Editing an antibody Fv against a stress-response A/B barrel protein

The starting design was an antibody Fv modelled against a stress-response A/B barrel domain-containing protein from Clostridiaceae. Its heavy chain (HC) lay along a helical stretch and a strand, while its light chain (LC) covered adjoining strands and a loop. All structures and binding changes here are computer predictions, not observations.

Target: MYTHVVLFRVKDPKDASTVAEVLRSMEGQIPELQGLEVGLNDISSQRNYDVVLITRFLSKEEMQRYQVSAYHQEQVLQRIRPLIAMSAAGDFPSA

Starting design: VH: QVQLQQWGAGLLKPSETLSLTCGVYGESVSDSHWSWVRQPPGKRLEWIGEIEHTGFTWYHPSLKSRVTISLDMSKNQFSLNLTSVTAADTAVYFCARVSEDQGFSLGPWGQGTLVTVSS VL: DIQMTQSPSFVSASVGDRVTITCRASQGIRFVLAWYQQKPGKAPKLVIYAASNLQSGVPSRFSGSGSGTEFTLTISSLQPEDFATYYCQHDWDHASFGQGTKLEIK

The predicted pose of the binder on its target:
Amino acid sequence: MYTHVVLFRVKDPKDASTVAEVLRSMEGQIPELQGLEVGLNDISSQRNYDVVLITRFLSKEEMQRYQVSAYHQEQVLQRIRPLIAMSAAGDFPSA
Amino acid sequence: QVQLQQWGAGLLKPSETLSLTCGVYGESVSDSHWSWVRQPPGKRLEWIGEIEHTGFTWYHPSLKSRVTISLDMSKNQFSLNLTSVTAADTAVYFCARVSEDQGFSLGPWGQGTLVTVSS
Amino acid sequence: DIQMTQSPSFVSASVGDRVTITCRASQGIRFVLAWYQQKPGKAPKLVIYAASNLQSGVPSRFSGSGSGTEFTLTISSLQPEDFATYYCQHDWDHASFGQGTKLEIK
């Protein structure tokens, strides 16, 4: 398995739920996506981000195909990019 | 250290296409977002657009109909095309790396290319 | 559109002075602001990102503060190499820059 994690900090706190909703819309839409979890931050801390995305794939190559997929680019990135103030990612082989 | 070096033709006639290339050294072009910014003589910096590591793009609304930013993975480069140029497009053009974890801030930058569109 | 207004347009100061440059946004942009230094004939150089974070390799005499609509860049003890034009930049809807503040060292 291969895991791709993204942390998002939104420009306006009210948009965190919108970002989460858009990310969750990927469920069942992208064949390479084997697991999807989206969380809203629950702890108030300066180091914490607002939205957490966890995605799982059979391989690194399938994660890369997910990233260029039409749904991800047109239905997710296009809608969330204007709402995001900053982001960070982690990519790793997983069990 | 990531370093950017840019090149392309610096003198154009009206209606021609501006074409600039930025070479990326010390990092794969697929590892970051990339941007073009221009500065007309004596004026403020003007953002042109950004391309994310997957090839998806965002452009300034005033330029969207004329601009294309592209990645070339095999050469580790990204490029700017701006069609139908006029004298208003005369500027120093810069390429820059975009850091998502720093609020989409810009740096390092290319050295700049003066593009002059004759009247 | 979010307008960025920098003040002052010019600063003349001596080595060792404290200098403050202000950037005002026409509407709230929270912390979504960066500061750049540009010397004549050179590319801009990132100084401060996300309103208050010092970029790696930038001297600690530089600091940024503010949120919402009012932001400041402060140089605590001006050095000769700090002569430059300084730009603020927001990324609220798309990247957009202020008109610049030219810092001249007397």

Numbering is sequential along each chain, and residues without an HC or LC label belong to the target. Helical Arg81 formed salt bridges with HC Glu50 and LC Asp91, flanked by HC Trp58 and HC Phe104. HC Glu100 hydrogen-bonded to Ser87, and the LC met Arg9, Lys11 and Ala85. Each mutant was compared with the reference, the best design up to then.

LC Val32 to Pro, in CDR-L1, left predicted binding about unchanged. Either small nonpolar side chain rested against Ala85. A new hydrogen bond from HC His53 to Gln67 brought no clear benefit, and the starting design remained the reference.

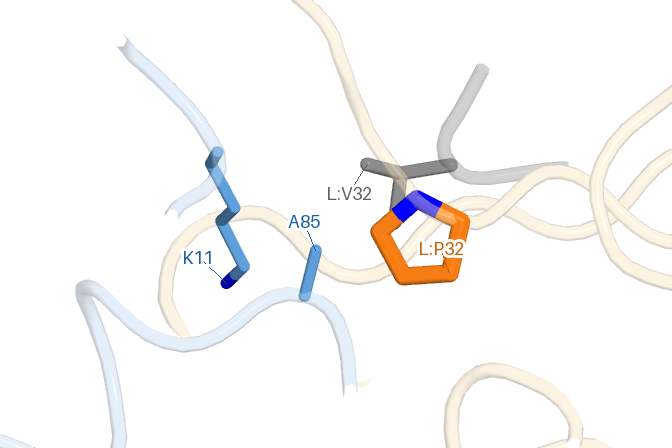
LC Val32 to Pro near Lys11 and Ala85, with the old side chain gray, the new one orange and target residues blue. Each close-up shows one of several predicted models, with close polar atoms joined by dashes; some don't hold up in repeat predictions, and the text doesn't count them.

HC Glu50 to Gln, HC Glu100 to Asp and HC Phe104 to Ile together gave a large predicted loss. The complex could not be modelled reliably. Removing both a countercharge and an aromatic neighbor of Arg81 is a plausible cause.

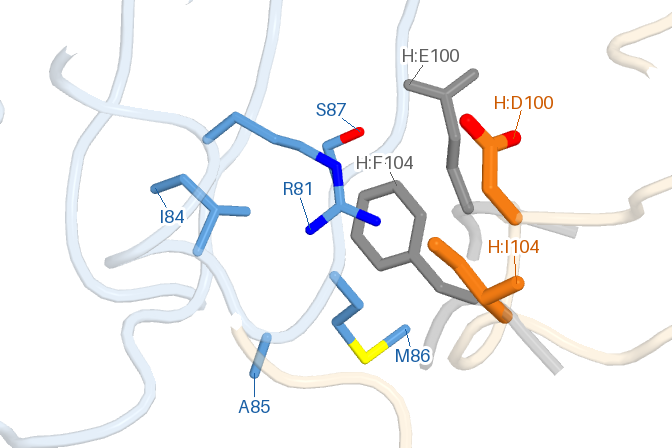
HC Phe104 to Ile and HC Glu100 to Asp near Arg81, Ala85 and Ser87.

LC Ile29 to Ser with LC Arg30 to Ser was expected to help. LC Arg30 had lain against Lys11 and Pro13, and its replacement made no steady contact. However, the previously unengaged LC position 29 now touched Lys11 and hydrogen-bonded to its backbone, and LC Val32 reached Lys11 too. Less bulk and positive charge may have let CDR-L1 settle beside that lysine. This pair became the reference.

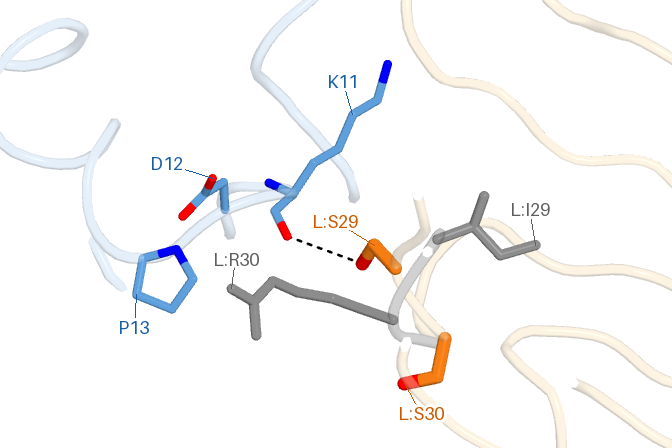
LC Arg30 to Ser and LC Ile29 to Ser near Lys11, Asp12 and Pro13.

Combining HC Glu50 to Asp, LC Phe31 to Asp and LC Trp92 to Phe was expected to hurt. The shorter HC Asp50 lost the salt bridge to Arg81. LC Asp31 paired with Arg9 but gave up the ring's contacts with Ala85 and Met86. LC Phe92 kept its backbone hydrogen bond to Lys11 without the packing. The new ion pair apparently could not cover these losses.

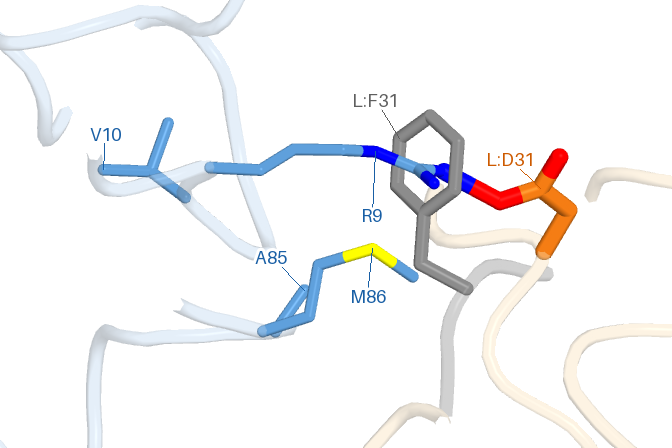
LC Phe31 to Asp near Arg9, Ala85 and Met86.

HC Asp101 to Thr with HC Phe104 to Leu, both in CDR-H3, produced a large predicted loss. No dependable structure emerged. HC Asp101 had only grazed Met86 and Ser87, whereas HC Phe104 had covered Arg81, Ile84 and Ala85, making the missing ring the likelier cause.

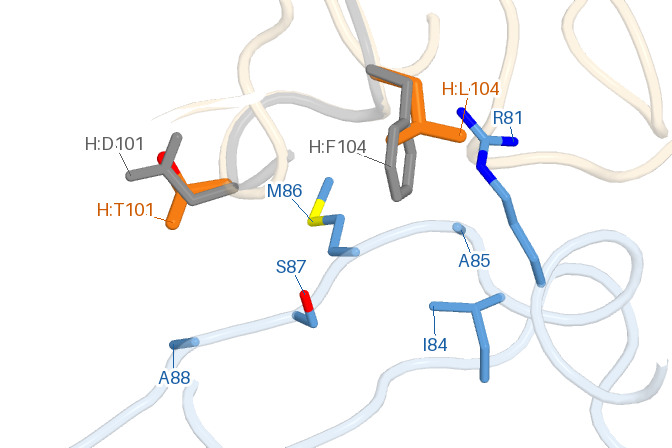
HC Phe104 to Leu and HC Asp101 to Thr near Arg81, Ile84, Ala85 and Ser87.

HC Thr54 to Tyr plus LC Ser29 to Trp was expected to hurt badly. The binding arrangement became uncertain. Both small residues had sat directly against the target, HC Thr54 at Gln67 and Val68 and LC Ser29 at Lys11, so large rings may not have fitted.

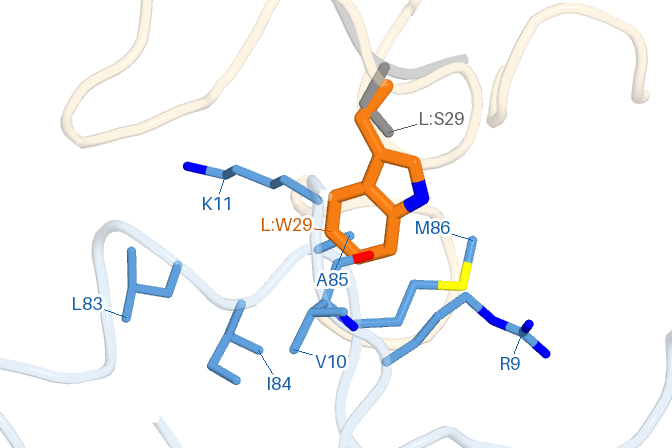
LC Ser29 to Trp, overlaid on the reference pose, near Val10, Lys11 and Ile84.

For HC Phe104 to Met with LC Phe31 to Glu, the predicted loss was large. There was no trustworthy pose to inspect. Both original rings had touched Ala85, and flexible chains, one of them charged, probably covered that nonpolar spot poorly.

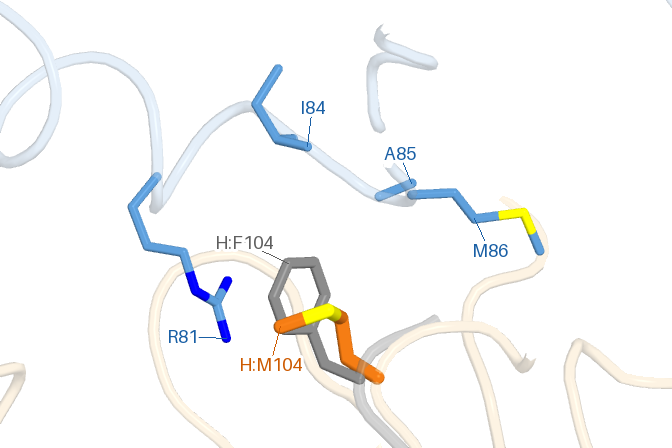
HC Phe104 to Met, overlaid on the reference pose, near Arg81, Ile84 and Ala85.

HC Glu52 to Tyr, in CDR-H2, gave a large predicted gain. The glutamate had merely brushed Gln73 and Leu77, while tyrosine lay against Leu77, a nonpolar side chain better suited to a ring than to a carboxylate. Nearby, HC Phe56 reached Arg81, HC Trp58 reached Gln78, and HC Thr54 traded its Val68 contact for a backbone hydrogen bond to Gln73. This mutant became the reference.

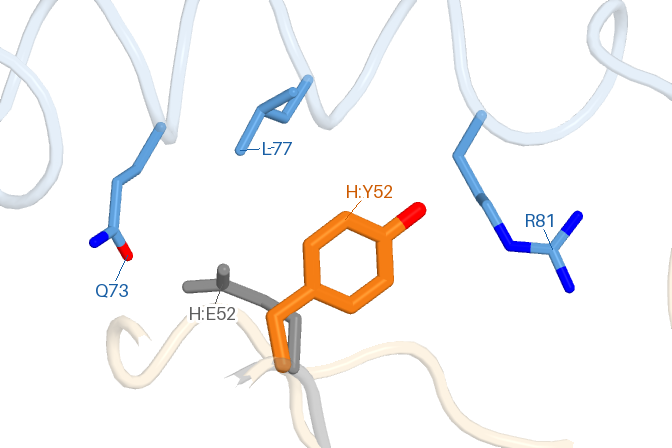
HC Glu52 to Tyr near Gln73, Leu77 and Arg81.

HC Thr57 to Val, HC Trp58 to Phe and HC Glu100 to Asp were together expected to hurt considerably. HC Val57 stayed peripheral and HC Asp100 preserved the Ser87 bonds. HC Phe58 picked up Leu77 but lost Pro82, HC Phe56 left Arg81, and HC Thr54 let go of Gln67 and Gln73. The smaller ring may have unsettled CDR-H2.

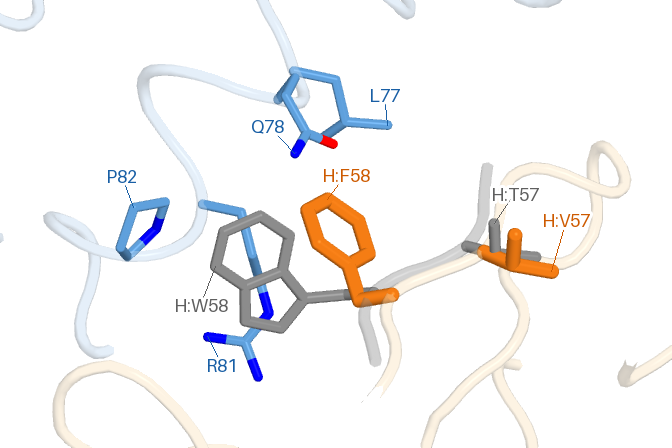
HC Trp58 to Phe and HC Thr57 to Val near Leu77, Gln78, Arg81 and Pro82.

A predicted loss followed HC Phe56 to Trp, HC Asp101 to Ser and LC Phe31 to Tyr. The edited positions kept their contacts, and HC Trp56 added a hydrogen bond to Gln78. But HC Trp58 lost Gln78 and HC Thr54 lost its bond to Gln73, so the larger ring perhaps displaced its neighbors.

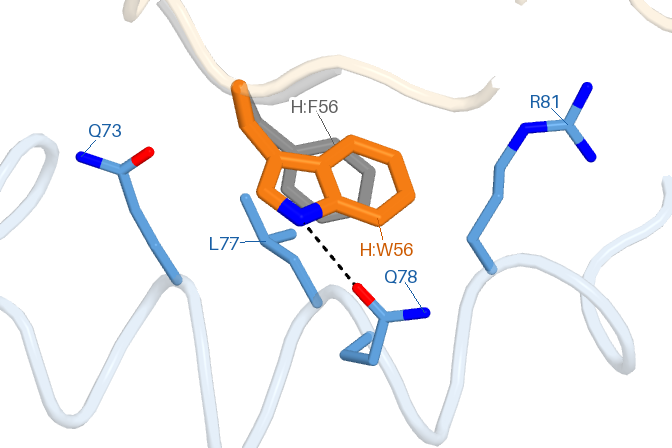
HC Phe56 to Trp near Gln73, Leu77, Gln78 and Arg81.

On its own, HC Phe56 to Val was expected to hurt. Valine still met Gln73, Leu77 and Gln78 but fell short of Arg81. Although HC Trp58 gained Leu77, phenylalanine's reach along the helix seemed to matter more.

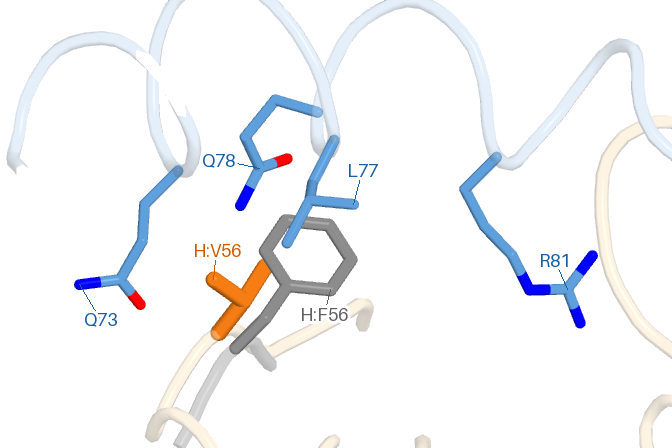
HC Phe56 to Val near Gln73, Leu77, Gln78 and Arg81.

Pairing HC Phe56 to Val with HC Phe104 to Trp brought a large predicted loss. HC Trp104 hydrogen-bonded to the backbone of Ile84 and Ala85, but no longer packed against Ala85. HC Val56 now missed Leu77 as well as Arg81, and HC Trp58 lost Pro82. Here tryptophan appeared to worsen an already weakened hold on the helix.

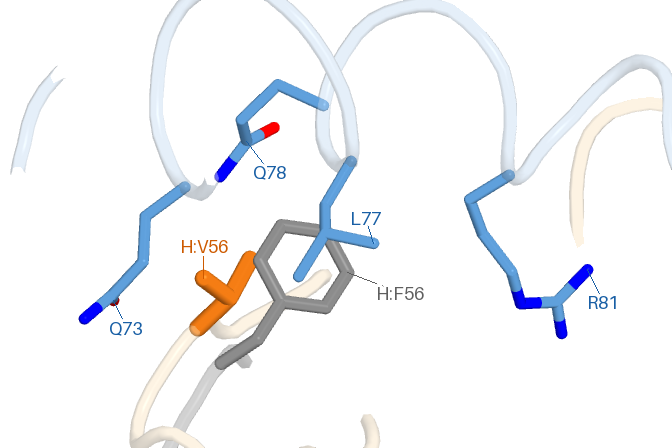
HC Phe56 to Val in the double mutant, near Gln73, Leu77, Gln78 and Arg81.

HC Tyr52 to Glu, LC Phe31 to Val and LC Trp92 to Ile added up to a large predicted loss. The reversion gave up the Leu77 packing, LC Val31 only skimmed Met86, and LC Ile92 lost Lys11. Contacts gained by HC Thr54 and HC Phe104 apparently could not offset removing rings across the interface.

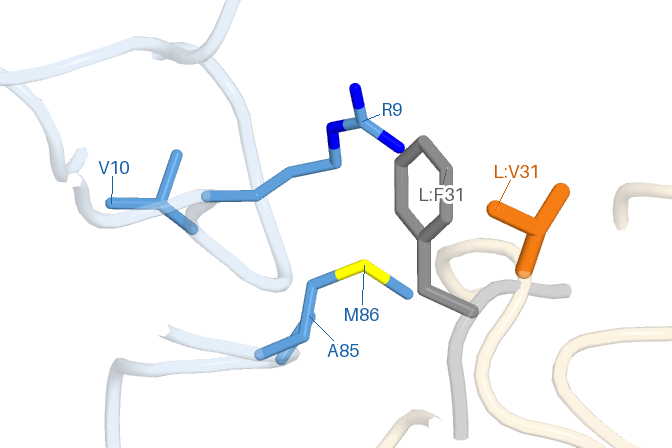
LC Phe31 to Val near Arg9, Ala85 and Met86.

HC Phe56 to Tyr, HC Phe104 to Leu and LC Asp91 to Glu were expected to hurt severely. The modelled placement was unreliable. All three original residues had touched Arg81, and LC Asp91 had also formed a salt bridge with Lys11, so even these modest changes may have disturbed a close fit.

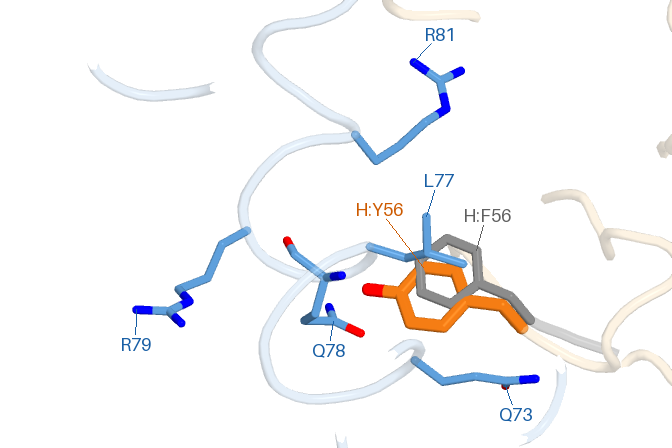
HC Phe56 to Tyr, overlaid on the reference pose, near Gln73, Leu77, Gln78 and Arg81.

With HC Gly55 to Phe and HC Phe104 to Trp, the result was a large predicted loss. No credible complex was obtained. The glycine had hardly touched Gln73, but may have allowed a turn in CDR-H2 that phenylalanine could not. A contribution from the tryptophan could not be excluded.

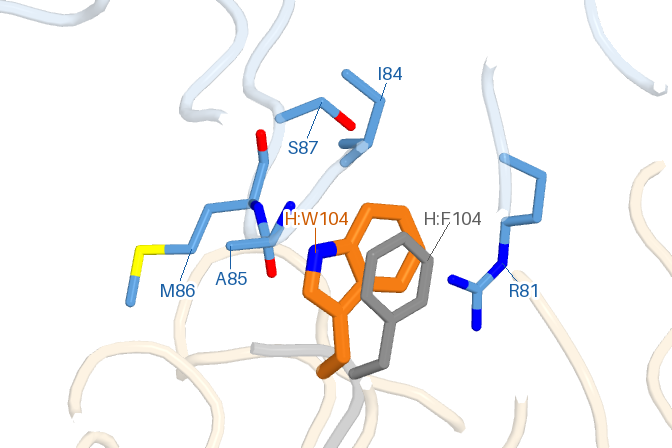
HC Phe104 to Trp, overlaid on the reference pose, near Arg81, Ile84 and Ala85.

HC Glu100 to Asp, HC Phe104 to Trp and LC Phe31 to Arg gave a predicted gain. HC Asp100 kept the Ser87 bonds, and HC Trp104 covered Arg81 and Ile84 while hydrogen-bonding to the Ile84 and Ala85 backbone. LC Arg31 lost Met86 but stayed against Ala85 and Arg9, despite the latter's like charge. It also formed a salt bridge with Asp50 and a hydrogen bond to the Val10 backbone, which may have outweighed the repulsion. Both HC edits had appeared in losing mutants, so none of the three could be credited alone. This became the reference.

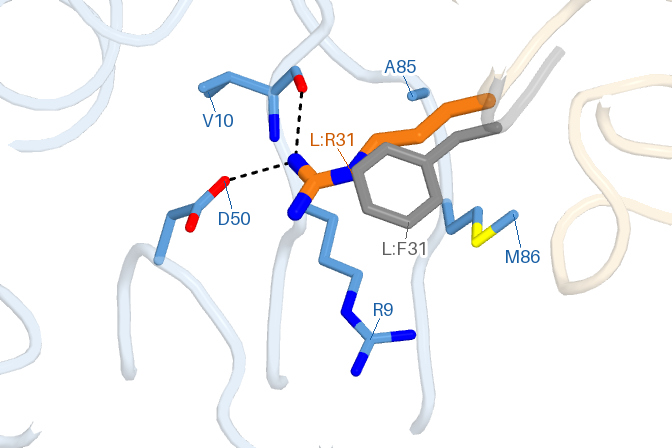
LC Phe31 to Arg near Arg9, Val10, Asp50 and Ala85.

That mutant was the best overall, with a confidently modelled interface and a large predicted gain over the start. It carried HC Tyr52, HC Asp100, HC Trp104, LC Ser29, LC Ser30 and LC Arg31.

Final design: VH: QVQLQQWGAGLLKPSETLSLTCGVYGESVSDSHWSWVRQPPGKRLEWIGEIYHTGFTWYHPSLKSRVTISLDMSKNQFSLNLTSVTAADTAVYFCARVSDDQGWSLGPWGQGTLVTVSS VL: DIQMTQSPSFVSASVGDRVTITCRASQGSSRVLAWYQQKPGKAPKLVIYAASNLQSGVPSRFSGSGSGTEFTLTISSLQPEDFATYYCQHDWDHASFGQGTKLEIK

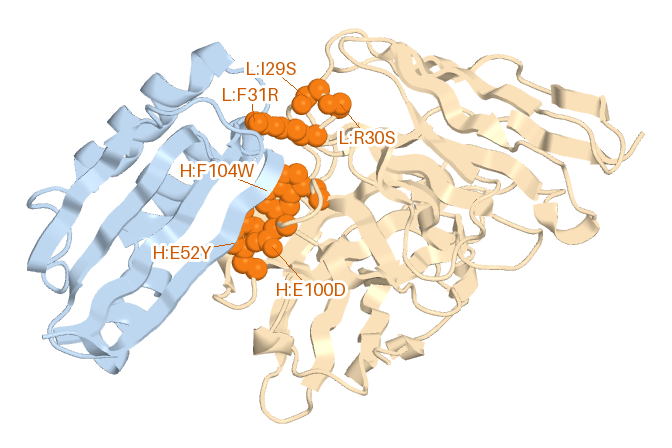
The whole final complex, with the target pale blue, the binder pale orange and side chains that differ from the start as orange spheres.

The predictions favored surrounding Arg81 with acids at HC Glu50 and LC Asp91 and rings at HC Phe56, HC Trp58 and HC position 104. The best-isolated improvement was HC Tyr52 against Leu77. At Lys11 they favored small serines at LC positions 29 and 30 alongside LC Trp92, while either acid at HC position 100 held Ser87. LC Arg31 reaching Asp50 and HC Trp104 bonding to the target backbone were favored as a package with HC Asp100.

They argued against shrinking HC Phe56 to valine. On evidence from combined edits only, they also disfavored aliphatic residues at HC position 104, shortening or neutralizing HC Glu50, acids at LC position 31, and bulky rings at HC positions 54 and 55 or LC position 29.